The target is an RNA polymerase sigma factor from Ignavibacteria, possibly a single domain of it.

Target sequence: MLKQIKYKSLIKQLKNKIFSYALFMVNNRMDAEDITQEVFIKLWNNFENINLKKAKSWLLSSTHNLSIDYIRKRKNIMSDTMKINENKTSKDPNIMVDPEISYKRNLLKERINNSIKKLPDNLKSVFVLYEIEGFKYKEISKALDVPINSVKVYLLRARKKLQEDLREFRYEN

Starting minibinder sequence: MTPEELSEFRRILFDLSPEELARFEAGELERGQSLDYLPPRYDELVDAFANGTYEEWARRNRRD

Computed backbone of the complex, before any changes:
């Protein structure tokens, strides 16, 4: 009974962050959904008493590891005949605005997302967890099994690559 | 995980109503749209890049 209450609370608190992280890592919506379901099912099966602090770190670590596995599987598939068909429309429900402003923001969002997706995996992981998802250095260090100083270095490198990649967009403004 | 636990888990994960859960279990509902969410920090990041203030924004949002 108490386990179920804590578990439901963890799902509600973390499901969107776990999904978003997986999606940035694997760049495939169905794979990200499968990863999300799998890590929460594994959490349920592996914990007698859910400790929120340990469960959060465990979920992040599990999501990361599974994402890397999916990336490796996709590399083999893409070397065959895979084509990208990612016409997914991401809605911004909090912004009902002038259509011209919405169009420009959507273009920028697409460029930012593409720049993030081009990052090497170790830089991408840290950038998404810290910059987008709002995790702290220590949480990321534990989840990725990387020293805190390395987390900070990877973040700086990711930021530099993004700023370089997005420089031409600024000139167009 | 029991079948009942799995059903409840999927209901919570995908934010399914009773009607949607029935359709999901019958194989009639596509998944994933309820998970399509980016946090408010993402919109702030977009604005910071658009306005050329990303480095300032990043400093303000540092978490040690």
């Amino acid at each position: 009974m108490l386990k179920q209450i804590k578990y439901k609370s963890l799902i509600k608190q973390l499901k969107n962050k776990i999904f978003s992280y997986a999606l940035f890592m694997v760049n495939n919506r169905m794979d990200a959904e499968d990863i999300t379901q799998e890590v929460f099912i594994k959490l349920w099966n592996n914990f007698e008493n859910i400790n929120l602090k340990k469960a959060k770190s465990w979920l992040l670590s599990s999501t990361h590891n599974l994402s890397i596995d999916y990336i490796r599987k996709r590399k083999n598939i893409m070397s065959d005949t895979m084509k990208i068909n990612e016409n997914k429309t991401s809605k911004d429900p909090n912004i009902m605005v002038d259509p011209e402003i919405s169009y420009k923001r959507n273009l920028l969002k697409e460029r930012i997302n593409n720049s993030i997706k081009k990052l090497p995996d170790n830089l991408k992981s840290v950038f998404v967890l810290y910059e987008i998802e709002g995790f702290k250095y220590k949480e990321i260090s534990k989840a990725l099994d990387v020293p805190i100083n390395s987390v900070k270095v990877y973040l700086l490198r990711a930021r530099k690559k993004l700023q370089e990649d997005l420089r031409e967009f600024r000139y167009e403004n | 995980m029991t079948p009942e636990e799995l059903s409840e888990f999927r209901r919570i994960l995908f934010d399914l109503s009773p009607e949607e859960l029935a359709r999901f279990e019958a194989g009639e509902l596509e998944r994933g749209q309820s998970l399509d969410y980016l946090p408010p920090r993402y919109d702030e990041l977009v604005d910071a890049f658009a306005n050329g203030t990303y480095e300032e924004w990043a400093r303000r949002n540092r978490r040690d």

All structures and effects on binding described here are computed rather than measured.

## Position 14

Phe14, in the binder's first helix, rests against target Gln37. Is the Phe14→Tyr variant predicted to be affinity-enhancing, affinity-reducing or neutral?

Affinity-enhancing, and it becomes the current lead. Tyr14 hydrogen-bonds to Gln37, so the added hydroxyl probably helps by giving that amide a polar partner while keeping the ring. The binder's central loop also gains contacts with target Asn87 and Lys88.

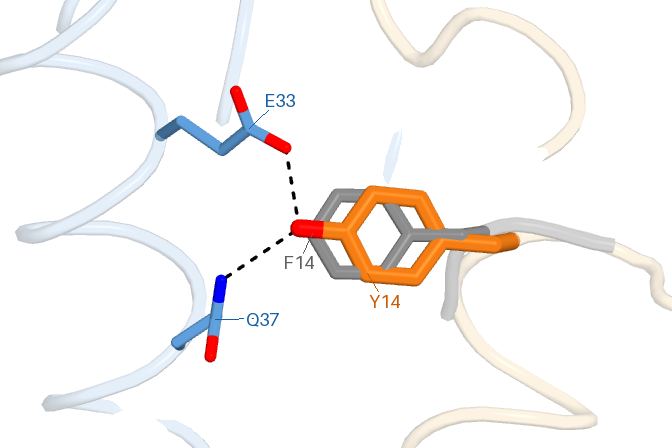
Phe14→Tyr beside target Glu33 and Gln37, with the old side chain gray, the new one orange and target residues blue. Only one of the repeated predictions is pictured each time, with dashes for its possible hydrogen bonds; only those that persist from model to model count as bonds in the text.

## Positions 14, 33 and 36

Binder Tyr14 hydrogen-bonds to target Gln37. In the binder's loop, Gln33 has no steady partner and Asp36 forms a salt bridge with target Arg29. Would Tyr14→Phe, Gln33→Ala and Asp36→Ser be a step backward?

Yes, predicted binding worsens. Phe14 returns to simple packing, Ala33 grazes Arg29, and the Ser36 backbone bonds to target Asn16. Giving up the hydroxyl and the salt bridge may both contribute.

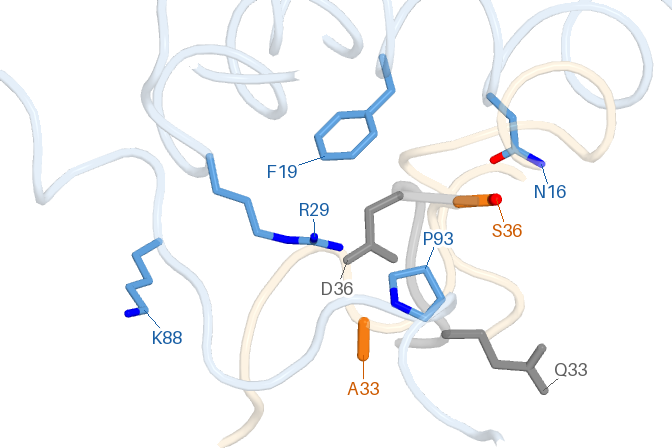
Asp36→Ser and Gln33→Ala near target Asn16, Phe19 and Arg29.

## Positions 41, 43 and 58

In the binder's third helix, Arg41 bonds to the backbone of target Glu131, and Asp43 pairs with target Arg105 and Lys109. Binder Ala58 brushes target Glu131 and Arg159. Do Arg41→Gln, Asp43→Pro and Ala58→Val give better affinity than the current lead has?

No, poorer predicted affinity. Val58 packs against Arg159, but Gln41 only skims the target and Pro43 has no steady contact. Lost polar interactions are a plausible cause, and proline may also disturb the helix.

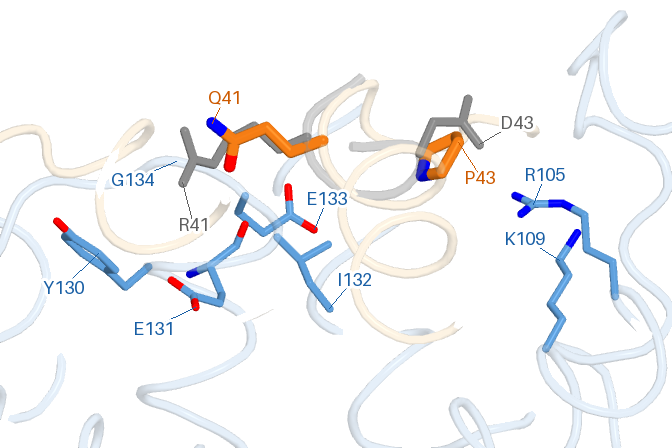
Arg41→Gln and Asp43→Pro with target Arg105, Lys109, Glu131 and Ile132.

## Positions 54 and 58

Tyr54, in the binder's fourth helix, packs against and hydrogen-bonds to target Glu131 and Arg159, which binder Ala58 hardly reaches. Would you expect Tyr54→Asp with Ala58→Gln to destabilise the complex?

Yes, it is predicted to be less stable. Asp54 finds a salt bridge with target Arg170, while Gln58 holds no contact. The new charge pair probably cannot replace a large ring that supplies both packing and hydrogen bonds.

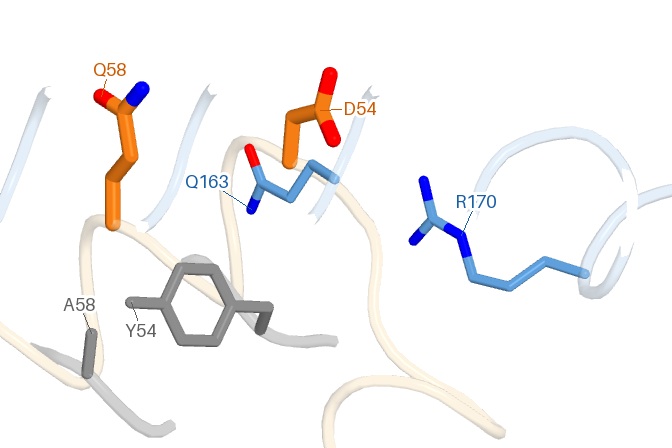
Tyr54→Asp and Ala58→Gln near target Gln163 and Arg170, with the old binder laid onto the new pose.

## Positions 14 and 61

Binder Tyr14 bonds to target Gln37, and binder Asn61 lightly touches target Tyr130. Say we engineer in Tyr14→Asn and Asn61→Leu. Gain, loss or no real change in binding?

A large predicted loss. Leu61 settles against target Tyr130 and Glu131, but Asn14 leaves Gln37, and the binder's N-terminal end loses contacts with target Ile41, Trp44 and Asn45. Asparagine may be too short to keep the first helix seated, though its effect is not isolated.

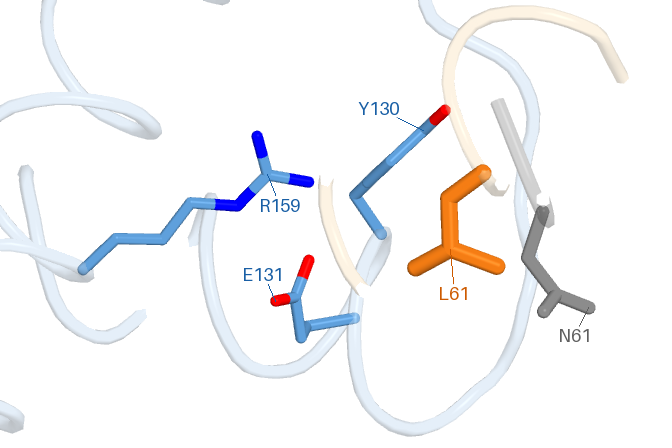
Asn61→Leu beside target Tyr130, Glu131 and Arg159.

## Positions 31, 35 and 49

Binder Arg31 pairs with target Glu33, Leu35 lies on target Lys15 and Phe19, and Phe49 meets target Ile112, Leu162 and Leu166. Is the combined effect of Arg31→Gly, Leu35→Val and Phe49→Tyr on computed affinity enhancing, neutral or detrimental?

Detrimental. Gly31 loses the salt bridge, Val35 loses its packing, and Tyr49 no longer contacts Leu162. A shorter side chain at 35 and a hydroxyl in a nonpolar patch could each weaken the fit.

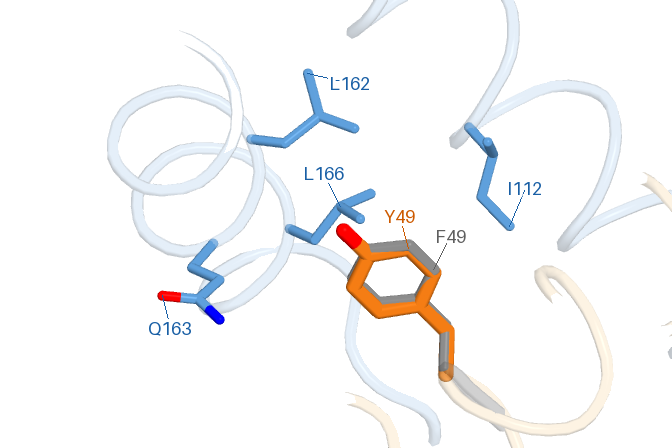
Phe49→Tyr among target Ile112, Leu162, Gln163 and Leu166.

## Positions 12 and 31

Ile12, in the binder's first helix, sits against target Lys8, Ile11 and Lys12, while loop residue Arg31 pairs with target Glu33. Is the variant with Ile12→Val and Arg31→Pro affinity-enhancing, affinity-reducing or neutral?

Affinity-enhancing in the prediction, so both mutations enter the current lead. Val12 keeps the same partners, Pro31 has no steady target contact, and binder Leu13 gains packing against Ile11. The salt bridge appears dispensable. Proline may stiffen the loop, but the contacts do not clearly explain the gain.

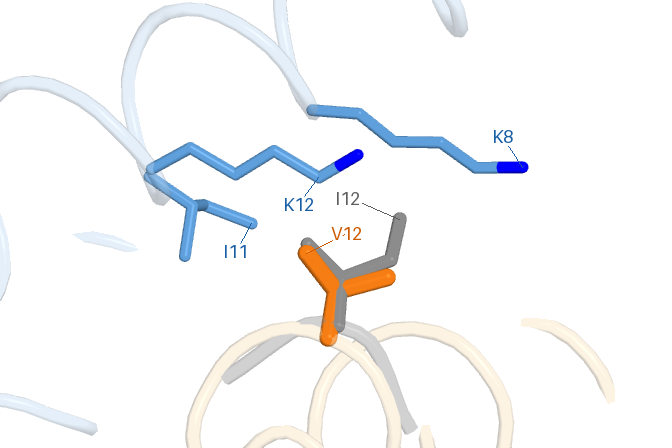
Ile12→Val against target Lys8, Ile11 and Lys12.

## Positions 24, 37 and 45

Phe24, in the binder's second helix, has no steady target contact. Binder Tyr37 leans on target Lys88, and binder Leu45 on target Phe127. Would Phe24→Tyr, Tyr37→Phe and Leu45→Met be a step backward?

No, a predicted step forward, and this becomes the current lead. Phe37 keeps Lys88, adding packing against target Asn16 and a backbone hydrogen bond to target Ser20. Met45 stays on Phe127, and Tyr24 grazes target Gln37. A better-seated loop is one possible reason, but no single mutation can take the credit.

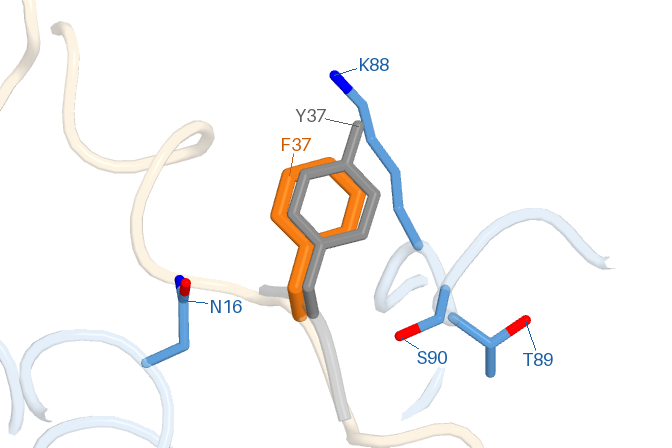
Tyr37→Phe with target Asn16, Lys88, Thr89 and Ser90.

## Positions 34, 36 and 42

The backbone of binder Ser34 bonds to target Asn16, and Asp36 engages target Phe19, Arg29, Asn87 and Lys88. Binder Tyr42 lies against target Lys109 and Ile132 and bonds to target Asn113. Do Ser34→Leu, Asp36→Asn and Tyr42→Phe improve on the current lead's affinity?

No, predicted affinity is far poorer. Leu34 loses contact, and Asn36 merely brushes Phe19. Phe42 packs more widely but cannot hydrogen-bond to Asn113. Extra nonpolar contact apparently fails to repay the lost polar network.

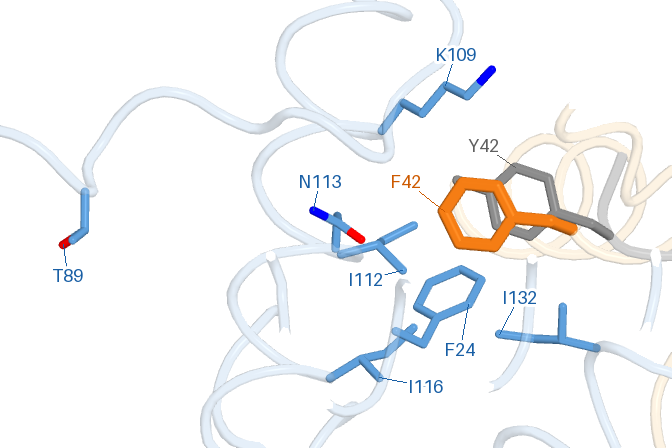
Tyr42→Phe among target Phe24, Lys109, Ile112, Asn113 and Ile132.

## Positions 33, 37 and 38

In the binder's loop, Gln33 skims target Arg29, Phe37 rests on target Asn16 and Lys88, and Leu38 touches target Asn87 and bonds backbone to backbone with Lys88. Would you expect Gln33→Glu, Phe37→Leu and Leu38→Lys to destabilise the complex?

Yes, the modelled complex is less stable. Glu33 forms no salt bridge, Leu37 scarcely reaches Asn16, and Lys38 shifts to target Phe24. The loop's lost hold around Lys88 is a likely cause.

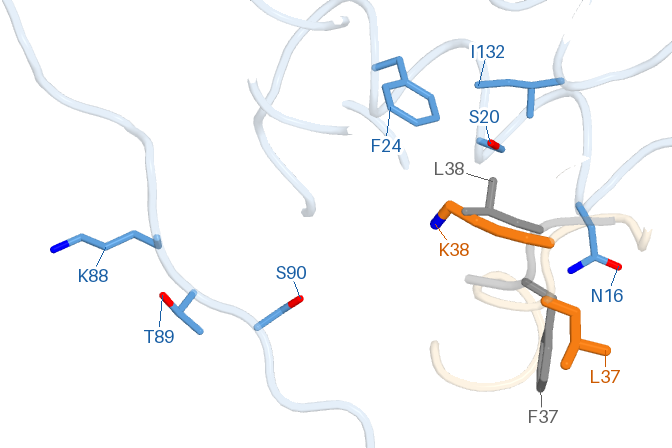
Leu38→Lys and Phe37→Leu near target Asn16, Ser20, Phe24 and Lys88.

## Positions 15, 37 and 47

Binder Asp15 grazes target Lys15, Phe37 contacts target Asn16, Ser20 and Lys88, and Asp47 pairs with target Arg105. Say we introduce Asp15→Tyr, Phe37→Ile and Asp47→Glu. Gain, loss or no real change?

A loss in predicted binding. Tyr15 remains peripheral and Glu47 keeps the salt bridge, but Ile37 makes only glancing contact. Together with the leucine variant, this suggests that position 37 prefers a broad aromatic ring.

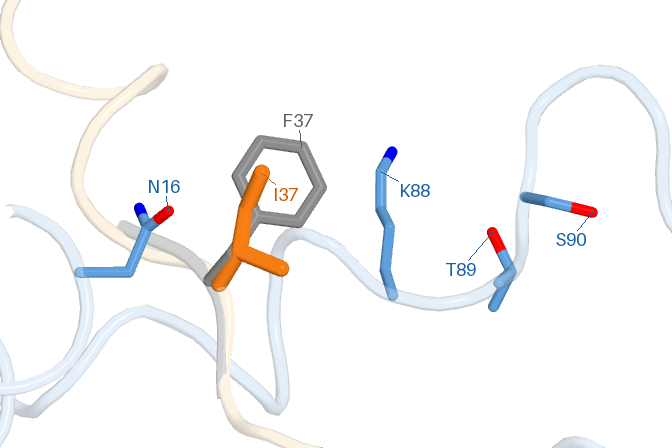
Phe37→Ile beside target Asn16, Lys88, Thr89 and Ser90.

## Positions 14, 36 and 42

Binder Tyr14 now bonds to target Glu33 and Gln37, Asp36 to target Arg29, Asn87 and Lys88, and Tyr42 to target Asn113. Are Tyr14→Asn, Asp36→Gly and Tyr42→Leu together enhancing, neutral or detrimental for computed affinity?

Strongly detrimental. Asn14 and Gly36 keep only faint contacts, while Leu42 retains its packing without the hydrogen bond. Removing polar anchors from separate parts of the interface probably compounds the damage.

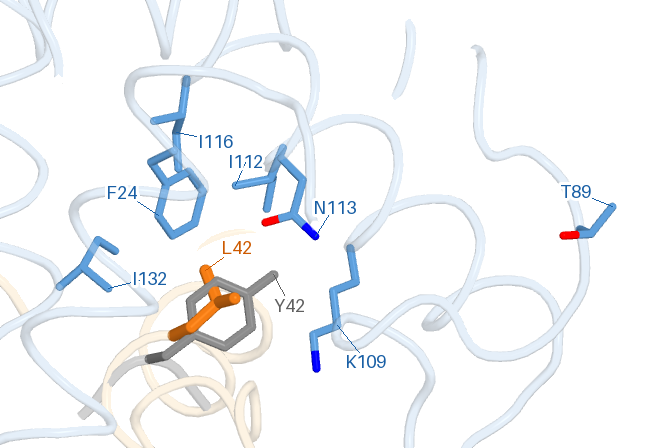
Tyr42→Leu among target Lys109, Ile112, Asn113 and Ile132.

## Leucine at position 46

Val46, in the binder's third helix, nestles among target Arg105, Leu108, Lys109 and Ile112. Is the Val46→Leu variant affinity-enhancing, affinity-reducing or neutral?

About neutral by prediction, so the current lead keeps valine. Leu46 touches the same residues, suggesting that the site accepts a slightly larger hydrophobic side chain without rewarding it.

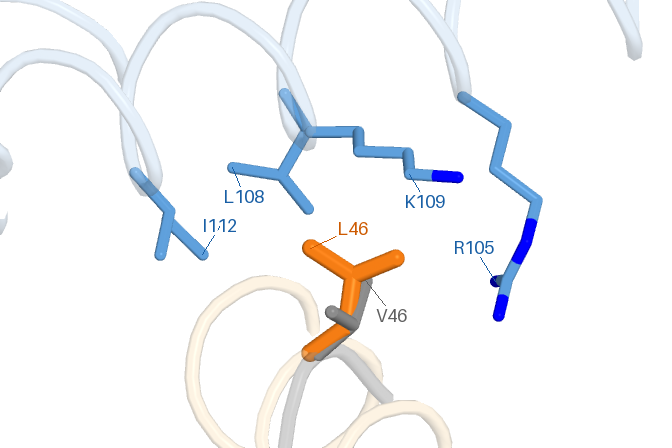
Val46→Leu with target Arg105, Leu108, Lys109 and Ile112.

## Position 39

Pro39, in the loop just before the binder's third helix, rests on target Ile132. Would Pro39→His be a step backward?

Yes, predicted binding worsens greatly. His39 keeps Ile132 and adds hydrogen bonds to target Ser20 and Glu133. However, binder Tyr14 loses target Glu33, and binder Ser34 loses its bond to target Asn16. Proline's rigid ring may set a loop shape that matters more than the new local bonds.

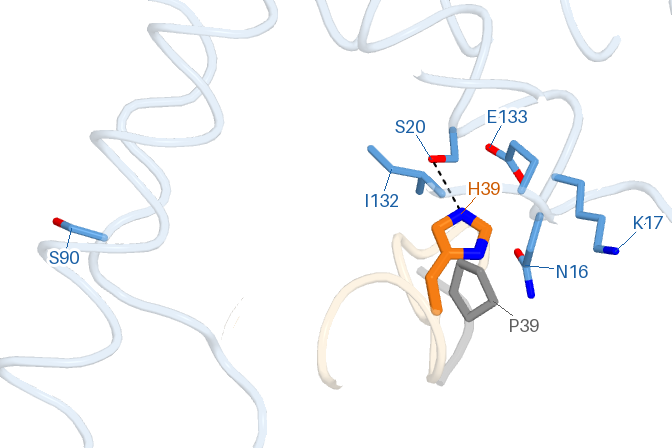
Pro39→His near target Ser20, Ile132 and Glu133.

## Positions 5, 33 and 55

Binder Glu5 hydrogen-bonds to target Trp44, Gln33 brushes target Arg29, and Glu55 bonds to target Gln163. Do Glu5→Asp, Gln33→Ala and Glu55→Tyr give better affinity than the current lead has?

No, predicted affinity is about equal, and they are not kept. Asp5 and Ala33 make only light contact, while Tyr55 packs against Gln163. Either the original hydrogen bonds add little, or the new packing offsets their loss.

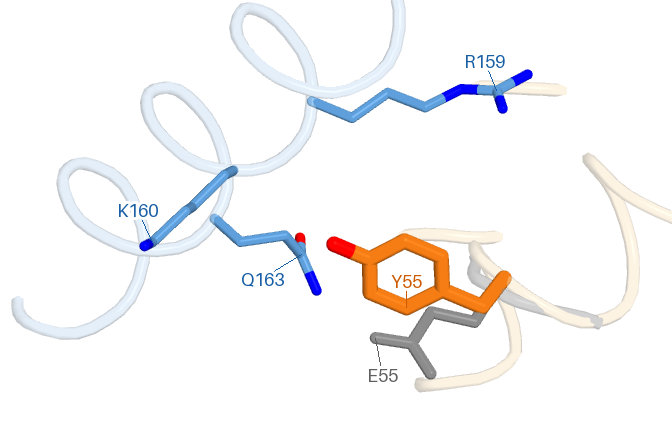
Glu55→Tyr beside target Arg159, Lys160 and Gln163.

## Positions 39 and 49

Binder Pro39 lies against target Ile132, and binder Phe49 against target Ile112 and Leu166. Would you expect Pro39→Tyr with Phe49→Glu to destabilise the complex?

Yes, severe destabilisation is predicted. The binder's placement is too uncertain for new contacts to be described. Losing proline's constraint and putting a charge against a hydrophobic patch are both possible causes.

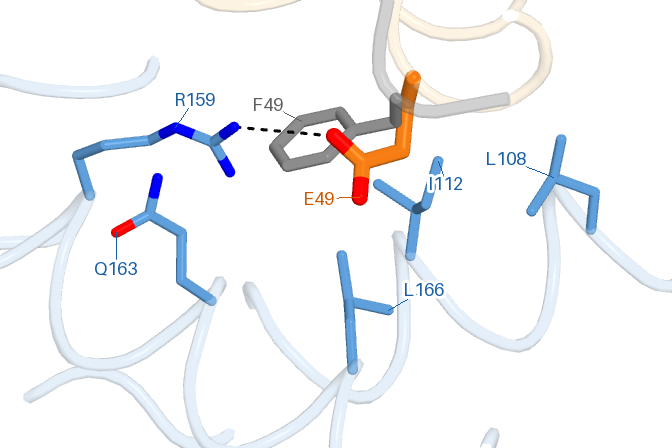
Phe49→Glu with target Leu108, Ile112 and Leu166.

## Positions 41 and 46

Binder Arg41 bonds to the backbone of target Tyr130 and Glu131, while binder Val46 fills the site by target Leu108 and Ile112. Say we make Arg41→Asp and Val46→Glu. Gain, loss or no real change?

A large predicted loss. Asp41 has no steady partner, as expected of a carboxylate that cannot donate hydrogen bonds to backbone carbonyls. Glu46 touches target Lys109 and Ile112 without forming a salt bridge, so its charge is probably poorly accommodated.

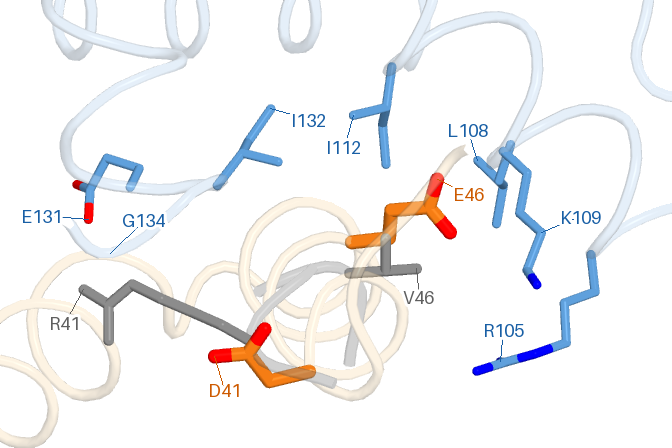
Val46→Glu and Arg41→Asp near target Leu108, Lys109, Ile112 and Glu131.

## Positions 39 and 43

Binder Pro39 contacts target Ile132, and binder Asp43 bonds to target Thr89 and pairs with target Arg105. Is the effect of Pro39→Ser with Asp43→Gly on modelled affinity enhancing, neutral or detrimental?

Detrimental. Ser39 hydrogen-bonds to the Ile132 backbone, but Gly43 has no lasting contact. Both mutations allow more flexibility, which may add to the cost of losing the aspartate's partners.

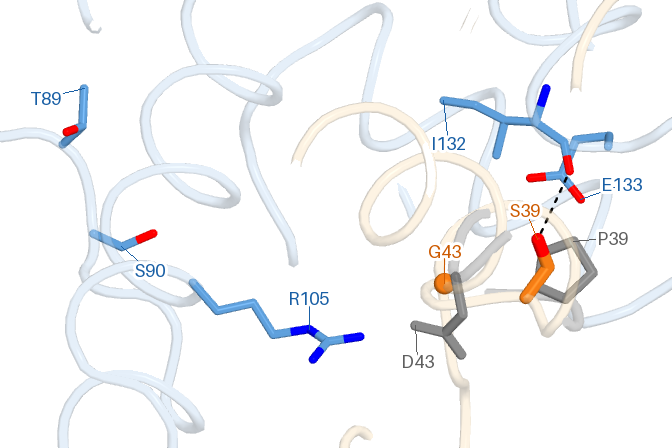
Pro39→Ser and Asp43→Gly with target Thr89, Arg105 and Ile132.

## Aspartate at position 46

Binder Val46 touches the target's basic Arg105 and Lys109 as well as its nonpolar Leu108 and Ile112. Is the Val46→Asp variant affinity-enhancing, affinity-reducing or neutral?

Strongly affinity-reducing in the prediction. Asp46 keeps only Ile112 and pairs with neither positive residue. Since leucine is tolerated here, the site seems to need hydrophobic packing despite the charges around it.

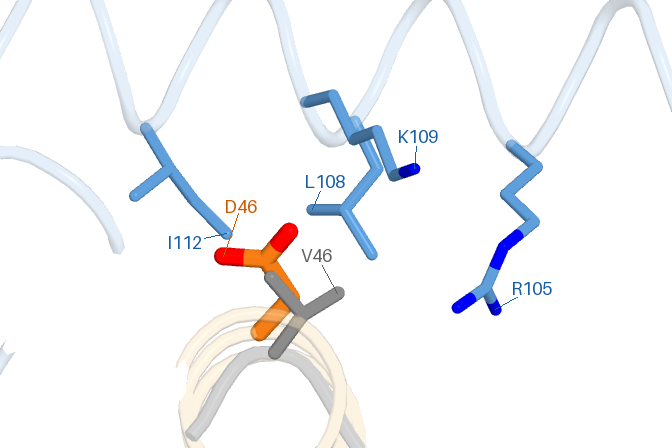
Val46→Asp among target Arg105, Leu108, Lys109 and Ile112.

## What the predictions favor

The best design is the variant that introduces Phe24→Tyr, Tyr37→Phe and Leu45→Met, carrying forward Phe14→Tyr, Ile12→Val and Arg31→Pro. It is predicted to bind far better than the starting design, with a confidently modelled interface.

Final sequence: MTPEELSEFRRVLYDLSPEELARYEAGELEPGQSLDFLPPRYDEMVDAFANGTYEEWARRNRRD

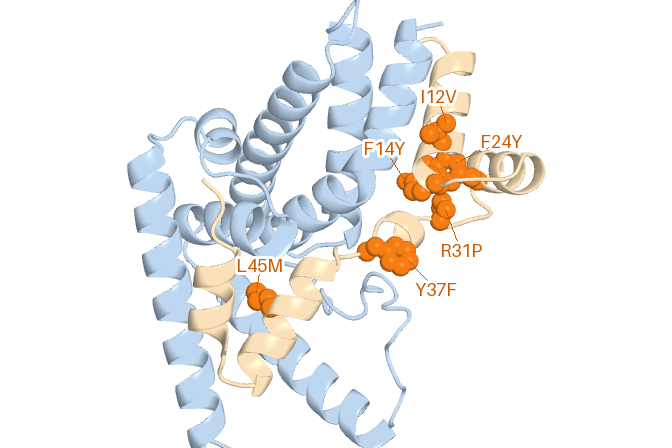
The final complex, with the target pale blue, the binder pale orange and side chains that differ from the start as orange spheres.

In the binder's first helix, the predictions favor a hydrophobic face of Phe9, Val12 and Leu13 around target Ile11. Beside it, Tyr14 offers a ring and a hydroxyl that reach target Glu33 and Gln37.

In the binder's loop, they favor Leu35 against target Phe19, an acidic Asp36 paired with target Arg29, and an aromatic Phe37 against target Asn16 and Lys88. Binder Leu38 lies by target Asn87, and the rigid Pro39 rests on target Ile132.

Further along, they favor nonpolar binder side chains at 45, 46 and 49, covering target Phe127, Leu108, Ile112 and Leu166. Polar anchors surround these: binder Arg41 on the target backbone, Tyr42 on target Asn113, Asp43 and Asp47 on target Arg105, and Tyr54 on target Glu131 and Arg159.

Single mutations argue most clearly against aspartate at 46 and histidine in place of Pro39. Combined mutations also caution against an acid at 41 or 49, removing the rings at 14, 37 or 54, and dropping the charges at 36 or 43. A new hydrogen bond or salt bridge is a poor bargain in these predictions when it displaces the packing already there.